User: The target is a DUF4262 domain-containing protein from Nocardia.

Target sequence: MNTSDCMCVVCHDYGDRADMHPGDQKLVDNVGEFGWGVLSIPASDTSGPWAFTVGLWHSFRVPEVALFGISPENAMAMLNLVGGQVAAGARLHVDQRIDGVLPADYQMTLRPITEPWRRPFFGTAIRYYRATVEWPVLQCVWPDRSHRFPGEPGFSPELEQKQPRLELTPDEHPQDGWTAYREEWVEWAEGQR

Starting minibinder sequence: MEQKLRDLMTELFELVMYDDDVSEEKKQKEKRILQQITEIINNYPELQKPKYIKNLQILQNLV

This is the structural model for those sequences.
């Protein structure tokens, strides 16, 4: 039996459940009913869209998964399929190939996410788990038409900026909309101090 | 027939994922290809494999 170090809003009563934002309340309800929820963020003037699970760690001790550069509707459908695989017993690991989510023979792969990207992209998960660095999250990375992933030789240049490479630190990452979004978030967060 | 099914699924996925065209013509093409995929799976029981049924469900959500 895992010793529960989960400090999420379901495992621990912080006394603010009645005052939660309606979206956060809906997430808590979905985790209770289905085991996870999916948050989706539409594209902005700065960056493409992204989506991520919340609750896989609470429910199954499996990393959350995030998907970047795919429309909110499609990303939600894809992440719910991953969640269904986890609920059926699948585990998730770095470099794993994921079948059964993308059509035909396309697979996704899982890559690590370095810490400086977590707060800009995963605020709802941070509010849910009440800890910025203790819950694991992996990026679901999708391939080009030739089944290559970002960073691999021959990867399609027109797709380079569709997904961030979050296994790189922001300083290592090419300057694009994903780094610009993080910089906007940092400036906003500094102003809130 | 199996290769035709796989080719249609690949074509539809590429339109949805990699083609930035948002025109009504593209949307109608997506729906037509989805209908063709659905008809093949419905009419060829040997192609009603779990993988293809799951792929159809995914494509139905995307289109």
């Amino acid at each position: 039996m895992n010793t529960s170090d989960c400090m999420c809003v379901v495992c621990h009563d912080y006394g603010d459940r009645a005052d939660m934002h309606p979206g956060d309340q809906k997430l808590v309800d979905n985790v209770g009913e289905f085991g996870w929820g999916v948050l989706s963020i539409p594209a902005s003037d700065t960056s493409g869209p992204w989506a991520f699970t919340v609750g896989l760690w609470h429910s199954f001790r499996v990393p959350e998964v995030a998907l970047f550069g795919i429309s909110p509707e499609n990303a939600m459908a894809m992440l719910n399929l991953v969640g269904g695989q986890v609920a059926a017993g699948a585990r998730l690991h770095v470099d794993q190939r994921i079948d059964g989510v993308l059509p035909a023979d396309y697979q996704m792969t899982l890559r690590p996410i370095t810490e400086p990207w977590r707060r800009p992209f995963f605020g709802t998960a941070i509010r849910y788990y009440r800890a910025t660095v203790e819950w694991p999250v992996l990026q679901c990375v999708w391939p080009d038409r030739s089944h290559r992933f970002p960073g691999e030789p021959g990867f399609s240049p027109e797709l380079e900026q569709k997904q961030p490479r979050l296994e790189l630190t922001p300083d290592e990452h090419p300057q694009d909309g994903w780094t610009a979004y993080r910089e906007e978030w940092v400036e906003w967060a500094e102003g809130q101090r | 027939m199996e290769q035709k099914l796989r080719d249609l699924m690949t074509e539809l996925f590429e339109l949805v994922m990699y083609d930035d065209d948002v025109s009504e013509e593209k949307k109608q093409k997506e729906k037509r290809i989805l209908q063709q995929i659905t008809e093949i799976i419905n009419n060829y029981p040997e192609l009603q494999k779990p993988k293809y049924i799951k792929n159809l469900q995914i494509l139905q959500n995307l289109v």

Expert: Every structure and outcome here is a computer prediction, with nothing measured in a lab.

User: What happens with binder Met9 to Val and Leu62 to Arg together?

Expert: This candidate ranks about level with the start, which remains the template, the design on which replacements are made. The start has no reliable placement on the target, so there are no old contacts to compare. Val9, in helix 1, rests against target Pro103, while Arg62, in helix 3, only grazes target Ser71 and Asn74.

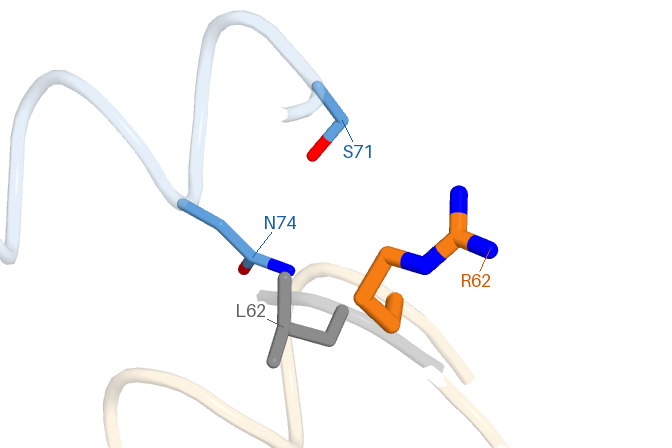
Leu62 to Arg near target Ser71 and Asn74, with the old binder laid onto the new pose, the old side chain gray, the new one orange and target residues blue. Only one of the repeated predictions is pictured each time, with dashes for its possible hydrogen bonds; the text counts only contacts that most of the models share.

User: What about Asn55 to Asp, in helix 3?

Expert: It ranks far better and becomes the template. The binder now has a credible pose, with Asp55 against target Pro103 and hydrogen-bonded to the backbone of target Ala104. A carboxylate is a stronger hydrogen-bond acceptor than asparagine's similarly sized amide, which may help it anchor this target loop.

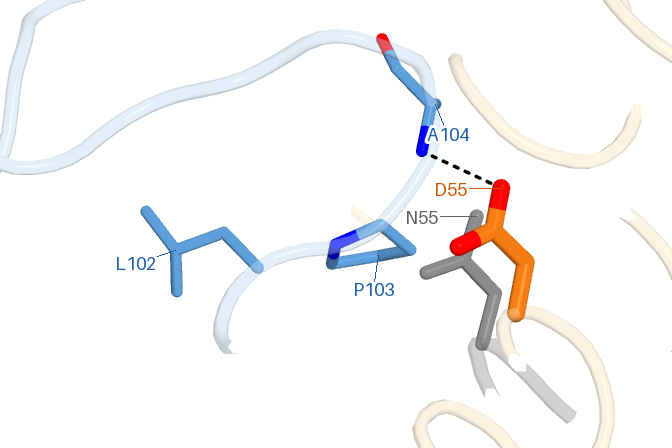
Asn55 to Asp beside target Leu102, Pro103 and Ala104.

User: And Ile58 to Asn, a turn further along?

Expert: That is predicted to impair binding severely. The template's Ile58 lies against target Pro103, whereas with Asn58 the binder's placement becomes uncertain. A polar amide is probably a poor partner for the nonpolar proline ring.

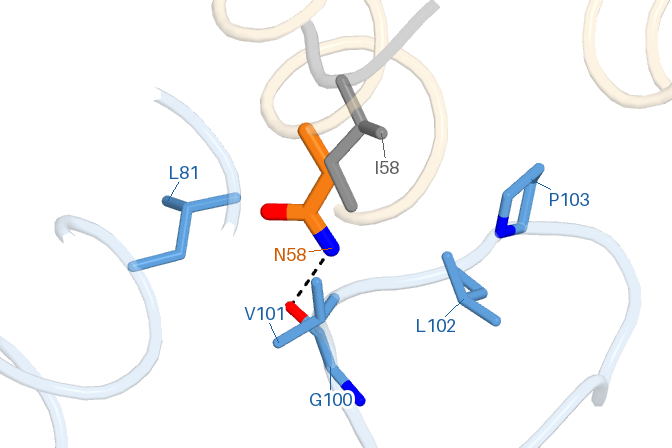
Ile58 to Asn with target Leu81 and Gly100 through Pro103.

User: How does Asp19 to Trp fare?

Expert: It scores below the template. Neither residue keeps a consistent target contact from this binder loop, but neighbouring binder Tyr18 loses its hydrogen bonds to the backbone of target Pro143 and Asp144, along with its packing against Asp144. The bulky indole may act indirectly, by disturbing how the end of helix 1 sits.

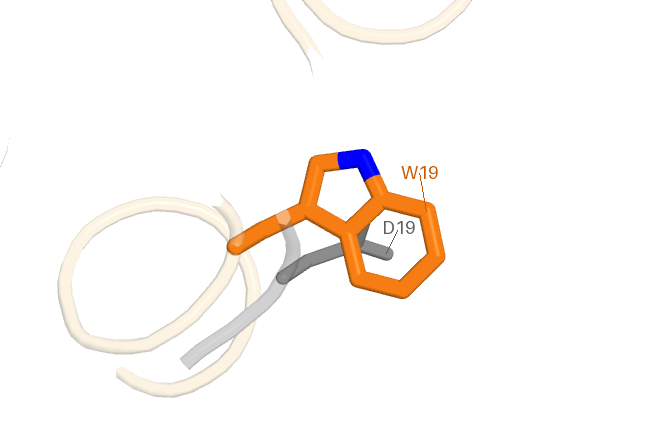
Asp19 to Trp, with the old binder laid onto the new pose and no target residue close enough to draw.

User: What does Ile58 to Met do?

Expert: This candidate is expected to be a weaker binder. Methionine keeps isoleucine's contact with target Pro103 and also reaches Ala77, Met78 and Leu81 on a target helix, but binder Tyr18 loses its hydrogen bond to the target Asp144 backbone. The longer side chain may shift the binder, gaining local contact at the expense of fit elsewhere.

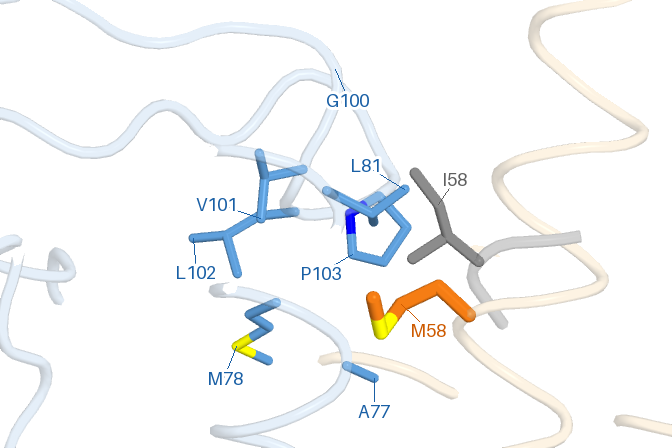
Ile58 to Met among target Ala77, Met78, Leu81 and Gly100 through Pro103.

User: Suppose Val16 to Gln is combined with Asp55 to Ile?

Expert: The pair ranks worse. In helix 1, Val16 brushes target Asn74, while Gln16 finds no lasting partner. Ile55 still meets target Pro103, but its side chain cannot hydrogen-bond to Ala104. Other contacts rearrange: binder Ile58 trades target Pro103 for Met78, and binder Tyr18 loses its bond to target Asp144. The two replacements' effects cannot be separated here.

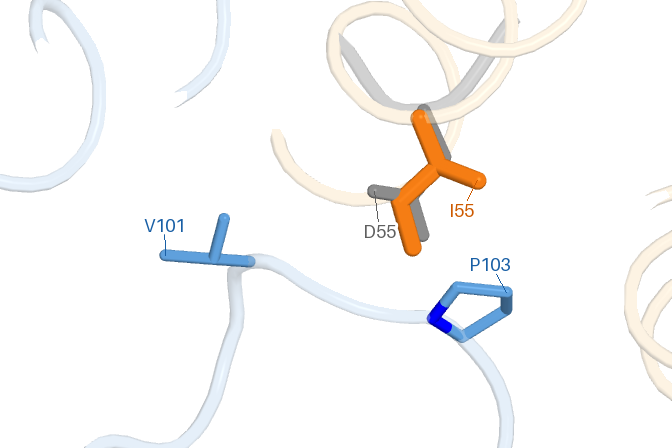
Asp55 to Ile near target Val101 and Pro103, with the old binder overlaid on the new pose.

User: And Asp55 to Val with Ile58 to Val?

Expert: This scores far below the template. Both original residues touch target Pro103, and with two valines the binder cannot be placed reliably. Losing the hydrogen bond to target Ala104, shortening the side chain at 58, or both could be responsible.

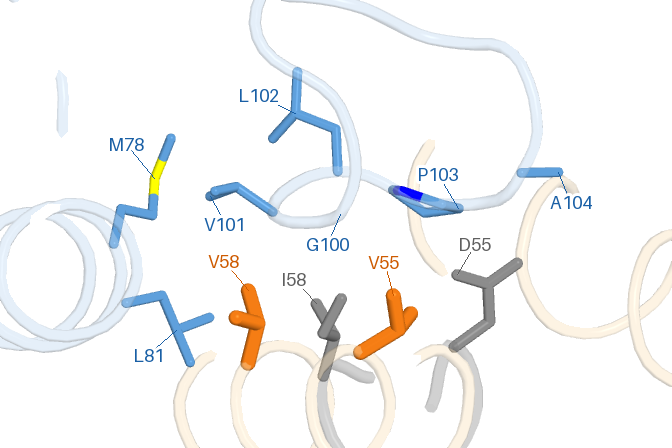
Asp55 to Val and Ile58 to Val with target Met78, Leu81 and Gly100 through Ala104.

User: What comes of Tyr18 to Phe, in helix 1?

Expert: It is predicted to impair binding. Phenylalanine sits against target Trp142, Asp144, Arg145 and Leu159 as tyrosine does, but the hydrogen bonds to the backbone of target Pro143 and Asp144 disappear. Since the ring contacts survive, the missing hydroxyl is the likely cause.

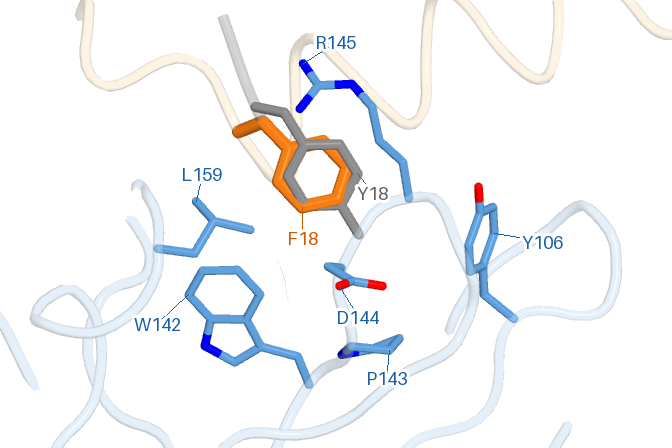
Tyr18 to Phe among target Tyr106, Trp142 through Arg145, and Leu159.

User: How about Asp55 to Ala?

Expert: The candidate ranks far worse. Aspartate's contacts with target Pro103 and Ala104 give way to an uncertain pose for the whole binder. Alanine suits helices well, so the loss probably reflects the absent carboxylate more than any damage to helix 3.

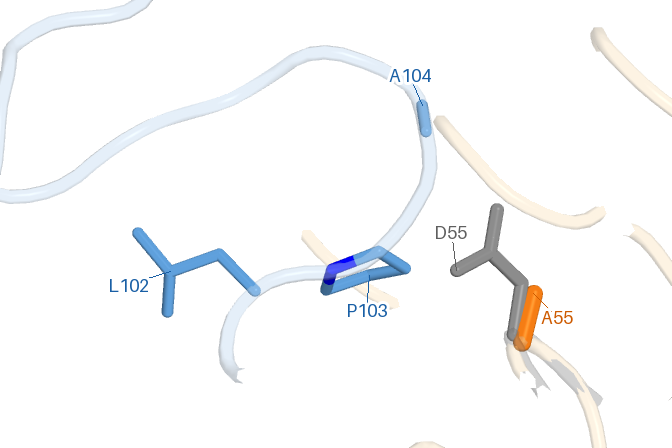
Asp55 to Ala beside target Leu102, Pro103 and Ala104.

User: What is the effect of Tyr18 to Lys?

Expert: A weaker binder is expected. Lysine holds none of tyrosine's contacts around target Trp142 through Arg145, although binder Asp19 now meets target Ile70 and Ser71. A flexible, positively charged chain seems a poor substitute for a flat ring beside target Arg145.

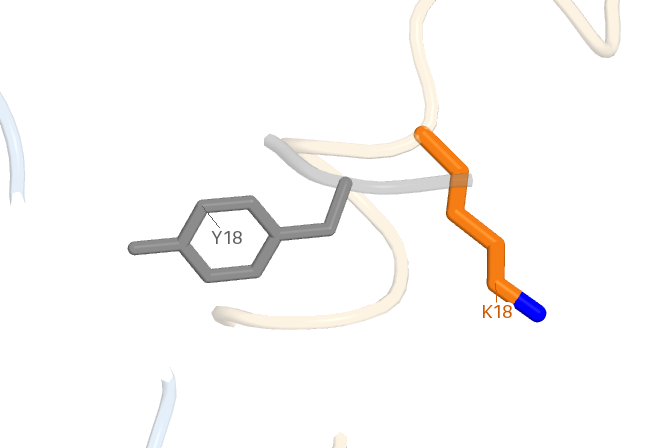
Tyr18 to Lys, with the old binder overlaid on the new pose and no target residue near enough to show.

User: And Tyr18 to Gln?

Expert: It also scores below the template. Glutamine can form hydrogen bonds, yet it makes no persistent target contact, perhaps because it lacks tyrosine's reach and ring. Binder Thr10 and Phe13 pick up target Arg145 and Pro143 respectively, and binder Asp19 bonds to the target Ser71 backbone, without making up the loss.

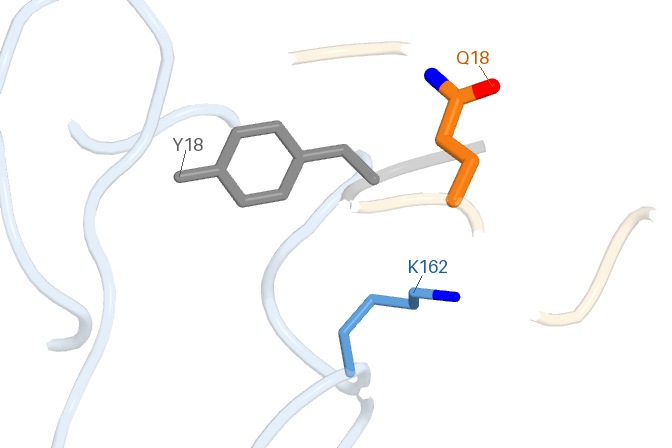
Tyr18 to Gln near target Lys162, with the old binder laid onto the new pose.

User: What about Met9 to Ile plus Asn61 to Leu?

Expert: Together they are predicted to improve binding, and both join Asp55 in the template. In helix 3, Asn61 only skims target Asn74, whereas Leu61 settles against target Leu81. Met9 lightly touches target Ala104, and Ile9 is similarly marginal against Pro103 and Ala104. The nonpolar leucine pairing is a plausible source of the gain, but neither replacement is tested alone.

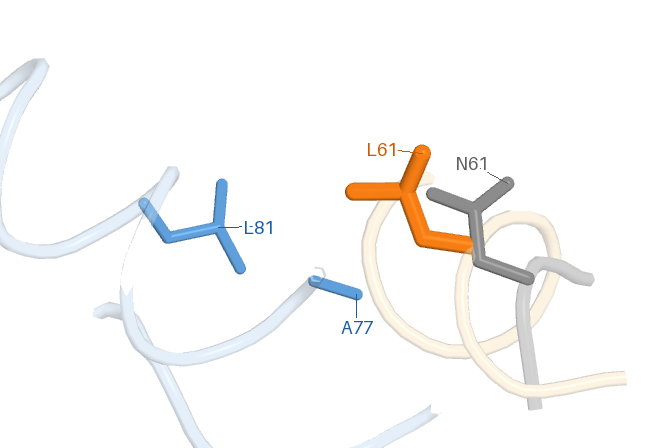
Asn61 to Leu beside target Ala77 and Leu81.

User: How does Leu61 to His compare with that template?

Expert: It ranks worse. Histidine keeps the contact with target Leu81, adds one with Ala77 and hydrogen-bonds to that residue's backbone. Elsewhere, binder Lys27 gains a salt bridge to target Glu73, and target Asn74 engages binder Val16 in place of Leu62. These contacts do not clearly explain the decline, though the nonpolar patch may prefer leucine.

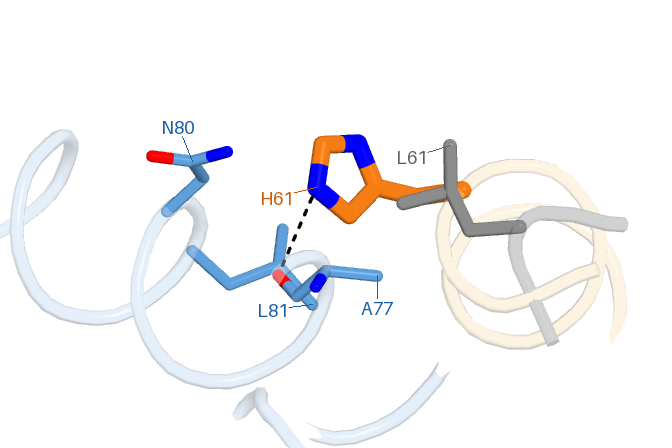
Leu61 to His with target Ala77, Asn80 and Leu81.

User: What does Asp55 to Ile do on its own?

Expert: This candidate is expected to be a much weaker binder. Without aspartate against target Pro103 and Ala104, no dependable pose emerges, again suggesting that the backbone hydrogen bond matters. Ile55 does retain a pose alongside Gln16 on the earlier template, so the size of the penalty appears to depend on the surrounding sequence.

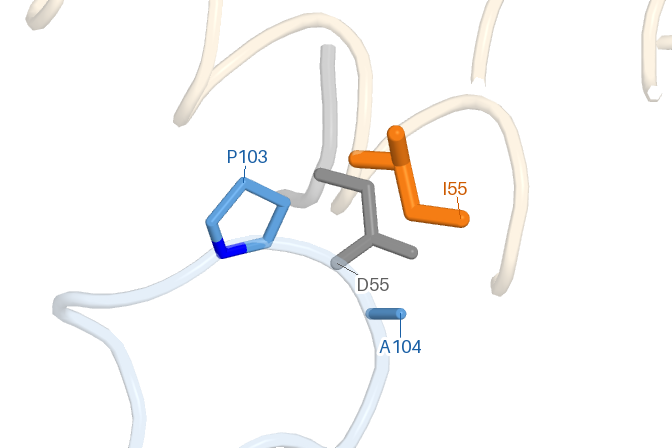
Asp55 to Ile beside target Pro103 and Ala104.

User: And Ile9 to Pro together with Tyr18 to Phe?

Expert: The combination scores far below the template. Pro9 loses isoleucine's light touch on target Pro103 and Ala104, while Phe18 keeps the ring contacts but drops the bonds to the target backbone. A new salt bridge from binder Lys51 to target Asp105 does not compensate. Phe18 alone costs less on the earlier template, so proline, which lacks a backbone amide hydrogen, may add harm by distorting helix 1.

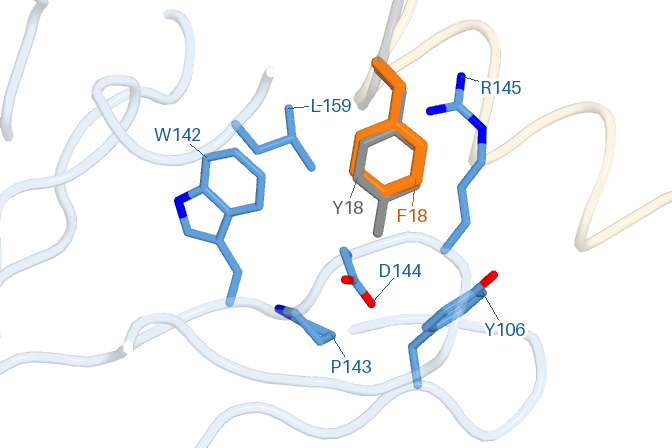
Tyr18 to Phe with target Tyr106, Trp142 through Arg145, and Leu159.

User: What happens with Glu14 to His, in helix 1?

Expert: It ranks far better and is carried forward. Glu14 forms a salt bridge with target Arg145; histidine gives that up, stays against the arginine and hydrogen-bonds to target Tyr106. Binder Ile9 now rests on target Ala104, and binder Tyr18 on target Pro143. The compact ring may seat helix 1 more snugly, outweighing the lost charge pair.

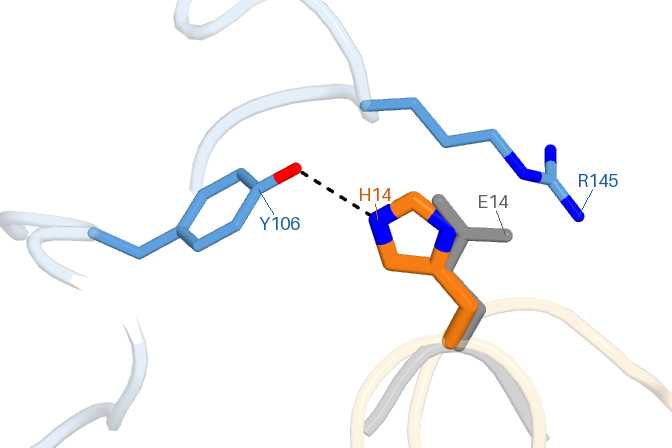
Glu14 to His beside target Tyr106 and Arg145.

User: Which design is best overall?

Expert: The candidate carrying Met9 to Ile, Glu14 to His, Asn55 to Asp and Asn61 to Leu. It ranks far better than the start, and its interface is predicted with confidence.

Its sequence: MEQKLRDLITELFHLVMYDDDVSEEKKQKEKRILQQITEIINNYPELQKPKYIKDLQILQLLV

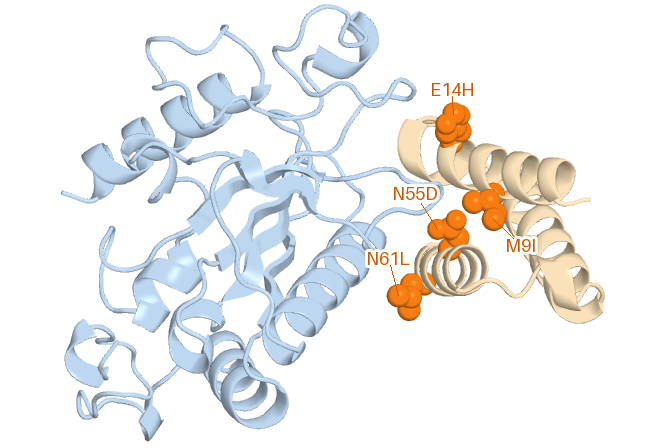
The whole final complex, with the target pale blue, the binder pale orange and side chains that differ from the start as orange spheres.

User: What does this target want from a binder?

Expert: The predictions favor nonpolar packing from two helices, combined with well-placed hydrogen bonds to the target's loops. On helix 1, they favor tyrosine at 18, with its ring against target Trp142 and Leu159 and its hydroxyl available to the loop backbone, and histidine at 14 facing target Tyr106 and Arg145. On helix 3, they favor aspartate at 55 for the target Ala104 backbone, isoleucine at 58 along target Gly100 through Pro103, and leucine at 61 against target Leu81.

Binder Ile9, Phe13, Met17, Leu59 and Leu62 add nonpolar contacts, and binder Asp20 pairs with target Lys162, though no candidate isolates their contributions. The predictions disfavor trading Asp55 for a nonpolar residue, Tyr18 for Phe, Lys or Gln, Ile58 for Asn or Met, Leu61 for His and Asp19 for Trp. Proline within helix 1 is probably also best avoided.